Student: A valine sits beside a cysteine on a loop of our target, Ferredoxin-1 from Streptomyces griseolus. How does a 79-residue minibinder fit around it?

The target is: TMRVSADRTVCVGAGLCALTAPGVFDQDDDGIVTVLTAEPAADDDRRTAREAGHLCPSGAVRVVEDTE

The starting binder is: SPAARRARTERNVRLYQIALEVIEEFMRENPGPGPSEGEVLQLMREIMRIARRQGLPPVEAAELRAFVLRMVRLELARR

Modelled complex:
Amino acid sequence: TMRVSADRTVCVGAGLCALTAPGVFDQDDDGIVTVLTAEPAADDDRRTAREAGHLCPSGAVRVVEDTE
Amino acid sequence: SPAARRARTERNVRLYQIALEVIEEFMRENPGPGPSEGEVLQLMREIMRIARRQGLPPVEAAELRAFVLRMVRLELARR
């Protein structure tokens, strides 16, 4: 399974995670990341959430997966 | 709406990309020990926060670039 989280105190407000994985992340009115679903189930959401975790400039987005 | 949310996100990403380009250009033109990675991220956070609160109208890339350059100069001049 995949679990996602975001550290709002570290987020710089770039918006890359919300652009990359709009089904998983959004930005609030201040541009700070919000998590729409902490355990994305759809294949597209899991793939894009993984990508968003790699792209996050401040390291605010974390993606944890079970080992296979 | 989903369209409005996407437009806001794309505007924020554009602002971030321009701010990054300006900071990199400034550092290239001012050689020497530059700000640490943490200082750059803090500067980016401040630029993004202020731009969003002011509702900066990014109609032209040049206007957004000029705003970012002014902020970078102000922040780094205090060092």

Tutor: Binder helix 2 meets that valine, V12, while helix 1 lies across target A14 to L19. All structures and outcomes here are computed rather than measured, so real binding may differ.

Student: What do F67K and V68I do in binder helix 3?

Tutor: Neither original residue has a steady target contact. The design ranks about the same, so the start remains the current lead. Its placement is too uncertain to interpret.

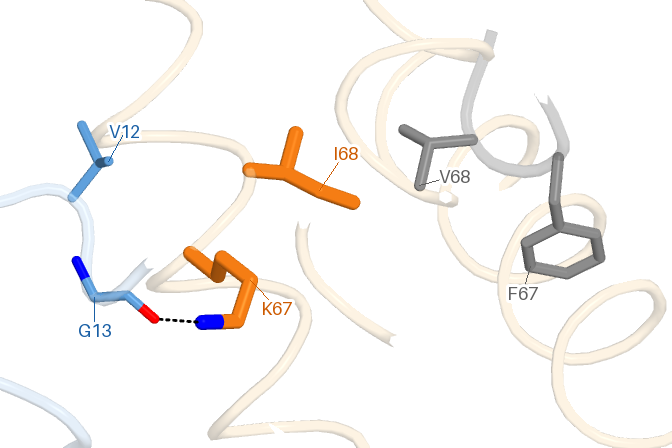
F67K and V68I near target V12 and G13, with old side chains gray, new ones orange and target residues blue. Dashes in these pictures mark polar contacts in a single prediction; the discussion ignores those that don't recur across predictions.

Student: And T9N with L41M?

Tutor: Binder T9, in helix 1, rests on target G15, A18 and L19, and L41, in helix 2, on V12. The pair ranks worse. No reliable pose emerges, and neither mutation can be singled out.

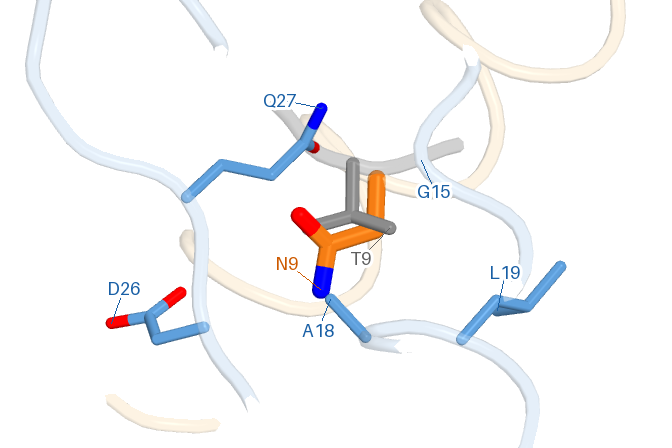
T9N with target G15, A18, L19, D26 and Q27.

Student: What about V13Y with L41A?

Tutor: Binder V13, in helix 1, touches target G15, L16 and L19 and shares a backbone hydrogen bond with A14; L41 meets V12. Predicted affinity is essentially unchanged, and the pose is uncertain.

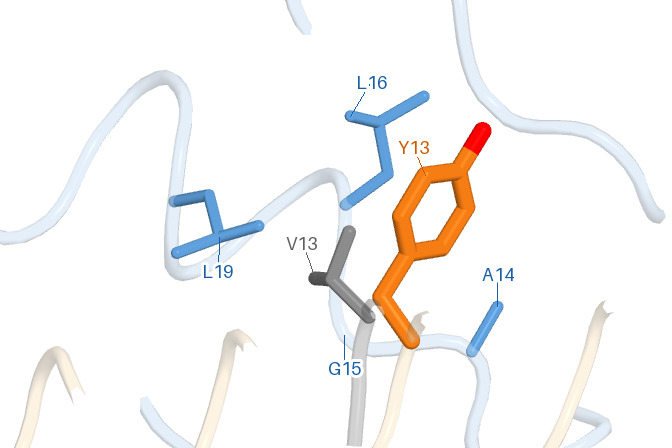
V13Y with target A14, G15, L16 and L19.

Student: And V13Y alone, replacing that same valine?

Tutor: It ranks level with the start and is not kept. Tyrosine lies against target A14, L16 and L19 and retains the backbone bond. Contacts gained elsewhere may offset losses, including binder R8's salt bridge to target D26.

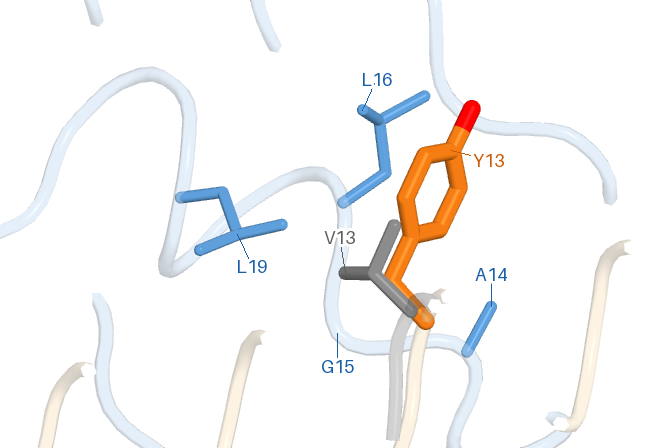
V13Y alone, beside target A14, G15, L16 and L19.

Student: How do T9I, G34P and R52A fare?

Tutor: Binder T9 touches target G15, A18 and L19, while loop residue G34 has no steady partner. R52, in helix 2, bonds to the backbone of target G13 and D30 and leans on D30 and G31. This design is predicted to bind more tightly and becomes the current lead. I9 covers target A18 and L19, A52 touches D30, and P34 makes no lasting contact. Isoleucine plausibly suits that nonpolar patch, though its effect is not isolated.

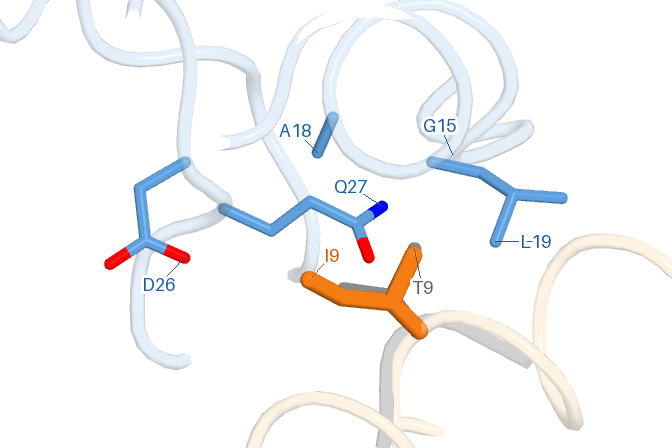
T9I among target G15, A18, L19, D26 and Q27.

Student: What of L41M, R45D and R53H in helix 2?

Tutor: Binder L41 and R45 touch target V12, R45 bonds to the target backbone at R8, T9 and C11, and R53 pairs with D30. Predicted affinity decreases, with no dependable pose. Aspartate cannot donate arginine's hydrogen bonds, which may contribute.

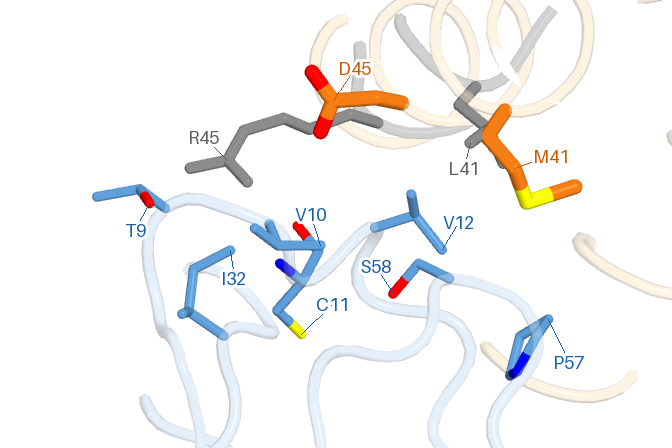
R45D and L41M with target T9, C11, V12, I32, P57 and S58.

Student: What happens with A52R, which restores the arginine?

Tutor: Binder A52 touches target D30. The reversal ranks far better and becomes the current lead. Yet R52 has no steady contact. The pose shifts: binder R70, in helix 3, now rests on target V12 and bonds to its backbone, and binder R8 regains D26. The shift may be responsible, since R52's own contacts explain nothing.

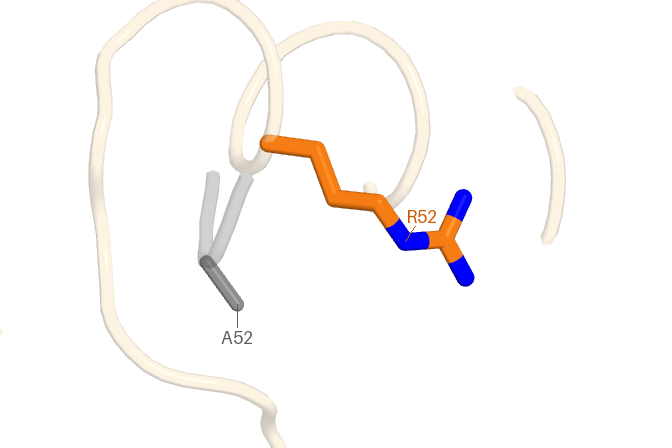
A52R, with no target residue close enough to draw.

Student: And A19L in helix 1 with L69D in helix 3?

Tutor: Neither original residue holds onto the target. The design ranks slightly better, so both mutations carry forward. The replacements make no steady contact either. Binder F67 now meets target G13, so the benefit may be indirect.

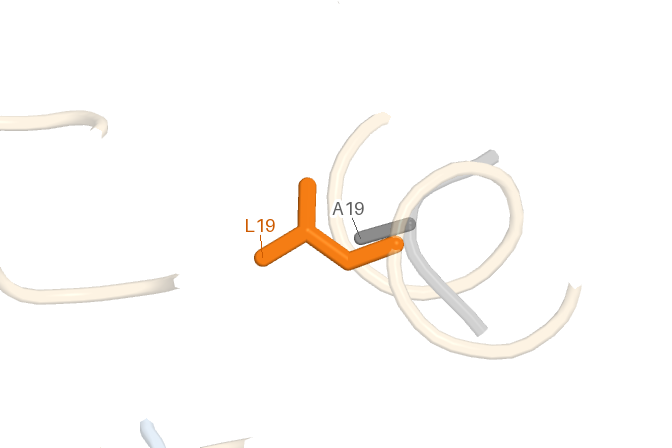
Binder mutation A19L, with no target residue near enough to show.

Student: What does V13L do?

Tutor: Binder V13 sits against target G15, L16 and L19. Leucine is predicted to bind more weakly. Of those three it keeps only L16, though it gains a backbone bond to A14, and binder R8 loses its bonds to D26 and Q27. Tyrosine is tolerated in the starting binder, so shape seems a likelier cause than size.

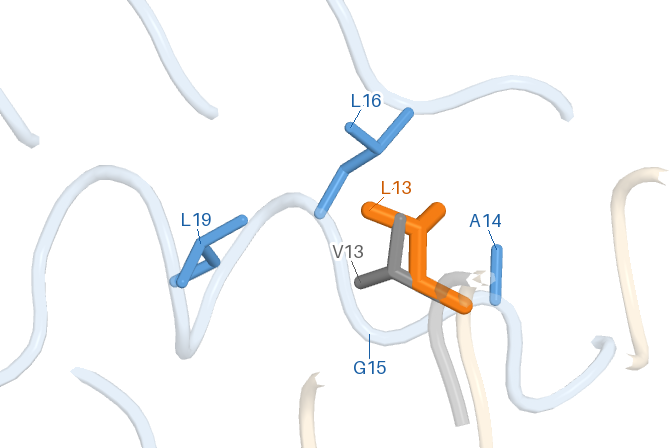
V13L with target A14, G15, L16 and L19.

Student: How about L43M, F67R and E75R?

Tutor: Binder F67 touches target G13, while L43 in helix 2 and E75 in helix 3 lack steady partners. The design ranks far worse. R67 only grazes target G13, D30 and G31, and the other two remain unengaged. Binder R70 loses its bond to V12, which may matter.

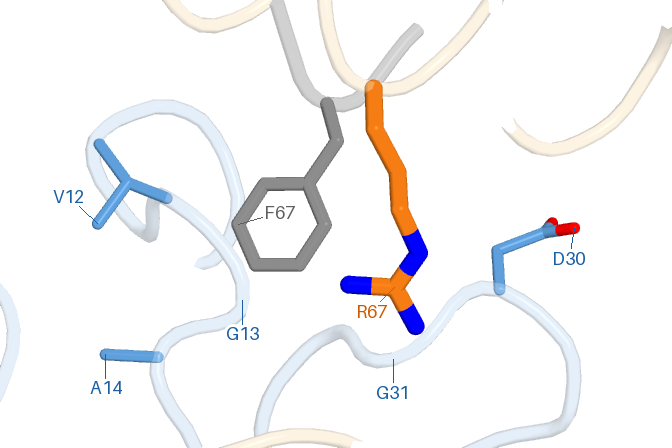
F67R with target V12, G13, A14, D30 and G31.

Student: And F67R by itself, replacing the ring on target G13?

Tutor: Predicted affinity decreases sharply, so this mutation suffices. R67 bonds to the backbone of target D29 and D30, but binder R70 and M71 leave V12, and binder E63 approaches the similarly charged D30. The new bonds apparently cannot repay those costs.

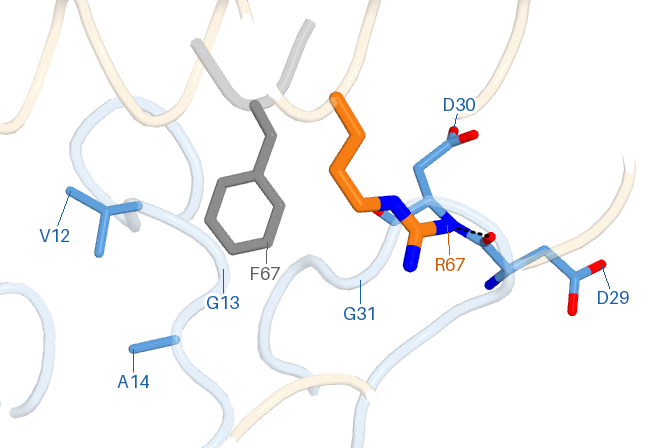
F67R alone, with target V12, G13, A14, D29, D30 and G31.

Student: What about R5W, E10M and L74F?

Tutor: In helix 1, R5 forms a salt bridge with target D26 and bonds to the backbone of P22 and F25, while E10 brushes target L19. In helix 3, L74 covers target V12, P57 and S58. The design is predicted to bind far more weakly. W5 touches target A18 and P22 and hydrogen-bonds to D26, M10 meets L19, and F74 misses P57. Binder R70 also leaves V12. That or the missing charge at position 5 could matter, but the effects are entangled.

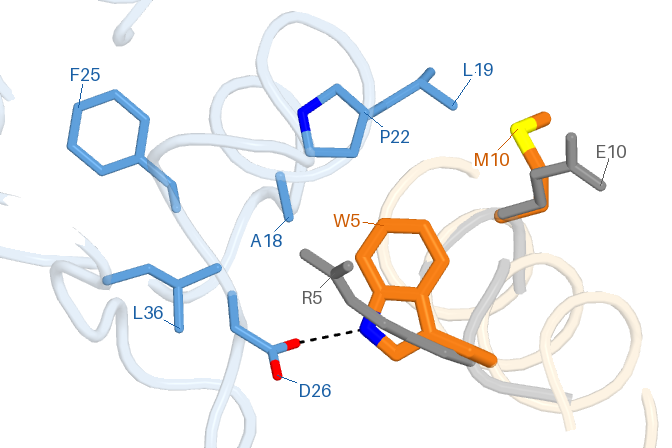
R5W and E10M with target A18, L19, P22, F25, D26 and L36.

Student: And Q17F in helix 1?

Tutor: Binder Q17 has no steady partner. Predicted affinity increases, making this the current lead. F17 settles on target L16, probably burying more nonpolar surface, although binder R8 loses its salt bridge to D26.

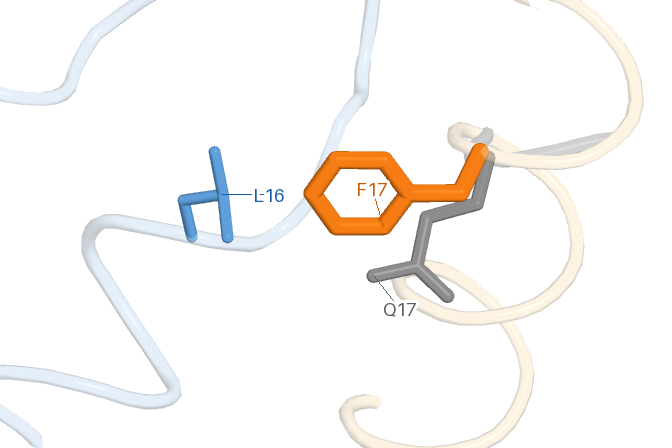
Q17F beside target L16.

Student: What does F67R do in this background?

Tutor: Binder F67 still rests on target G13. This time the ranking hardly moves, and phenylalanine stays. R67 bonds to G13's backbone, while binder R70 loses its bond to V12 but, like M71, stays against it. That retained packing may explain the milder outcome.

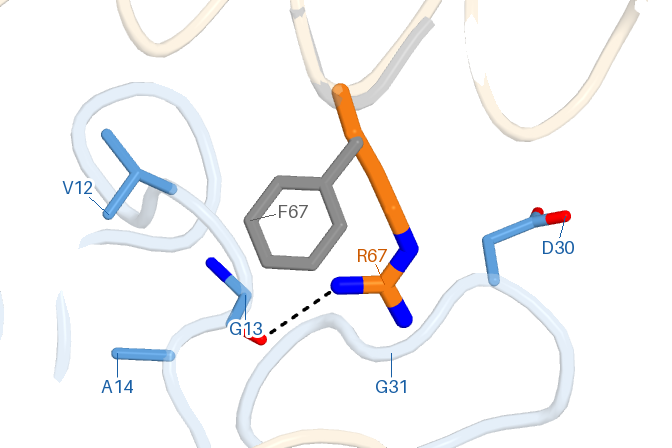
F67R near target V12, G13, A14, D30 and G31.

Student: How do R5V, E10V and R70I fare?

Tutor: Binder R5 holds target P22, F25 and D26, E10 skims L19, and R70 bonds to V12's backbone while touching V12 and I32. The design ranks far worse and has no trustworthy pose. Losing both arginines' polar contacts is a plausible cause.

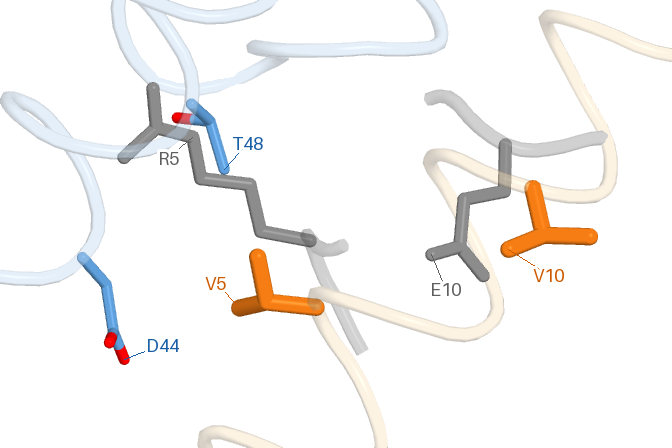
R5V and E10V with target D44 and T48.

Student: And E10W?

Tutor: Binder E10 scarcely reaches target L19. Predicted affinity holds steady, so glutamate stays. Tryptophan does lie against that leucine, but binder L74 loses target P57, perhaps cancelling any gain.

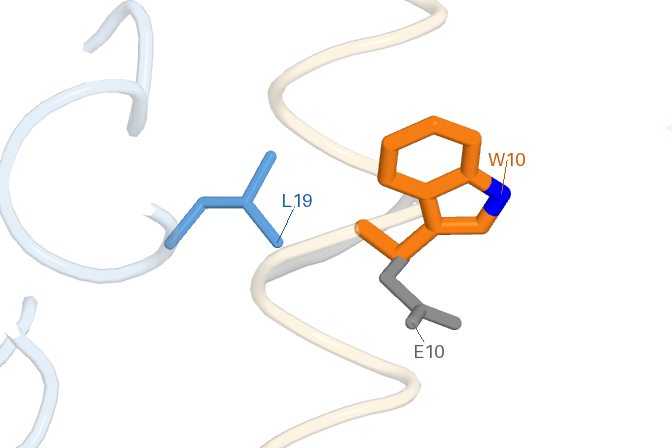
E10W beside target L19.

Student: What about R70L?

Tutor: Binder R70 lies against target V12 and I32 and bonds to V12's backbone. Leucine is predicted to bind far more weakly, with no reliable placement. Its shorter side chain cannot hydrogen-bond, suggesting that arginine's reach and polar tip matter here.

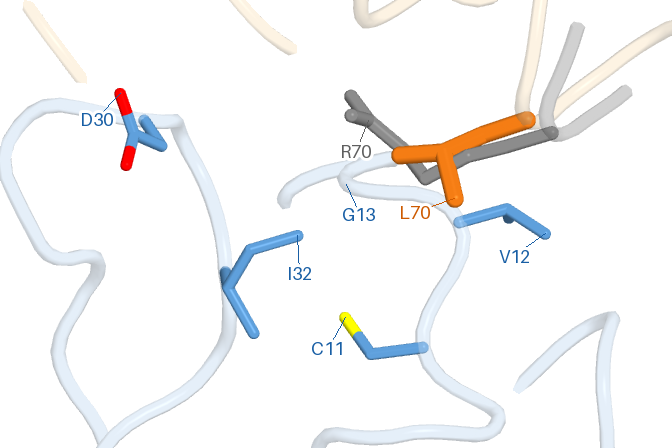
R70L with target C11, V12, G13, D30 and I32.

Student: Which design is best overall?

Tutor: The one carrying T9I, Q17F, A19L, G34P and L69D. It ranks far better than the start, and its interface is confidently predicted.

Its sequence is: SPAARRARIERNVRLYFILLEVIEEFMRENPGPPPSEGEVLQLMREIMRIARRQGLPPVEAAELRAFVDRMVRLELARR

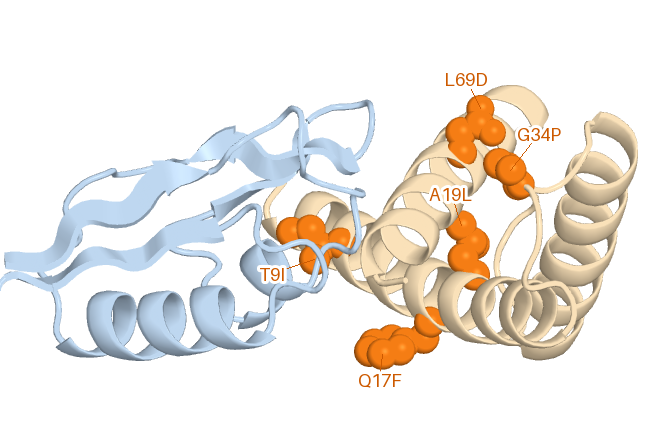
The final complex, with the target pale blue, the binder pale orange and side chains that differ from the start as orange spheres.

Student: So what does this target want from a binder?

Tutor: The predictions favor nonpolar packing flanked by polar anchors. On helix 1, I9, V13 and F17 cover the target patch of L16, A18 and L19, and Y16's ring meets A14 and P57. Binder N12 hydrogen-bonds to target Q27, while R5 supplies a positive charge for D26 and bonds to nearby backbone.

On helix 3, R70, M71 and L74 surround target V12, F67 lies on G13, and R78 bonds to P57's backbone. Positions 12, 16, 71 and 78 are never varied, so their roles rest on modelled contacts alone.

The predictions argue against leucine at binder positions 13 and 70 and, less directly, against removing R5. Arginine at 67 is costly or neutral depending on the background. Above all, they disfavor changes that pull helix 3 off target V12, even when new hydrogen bonds form elsewhere.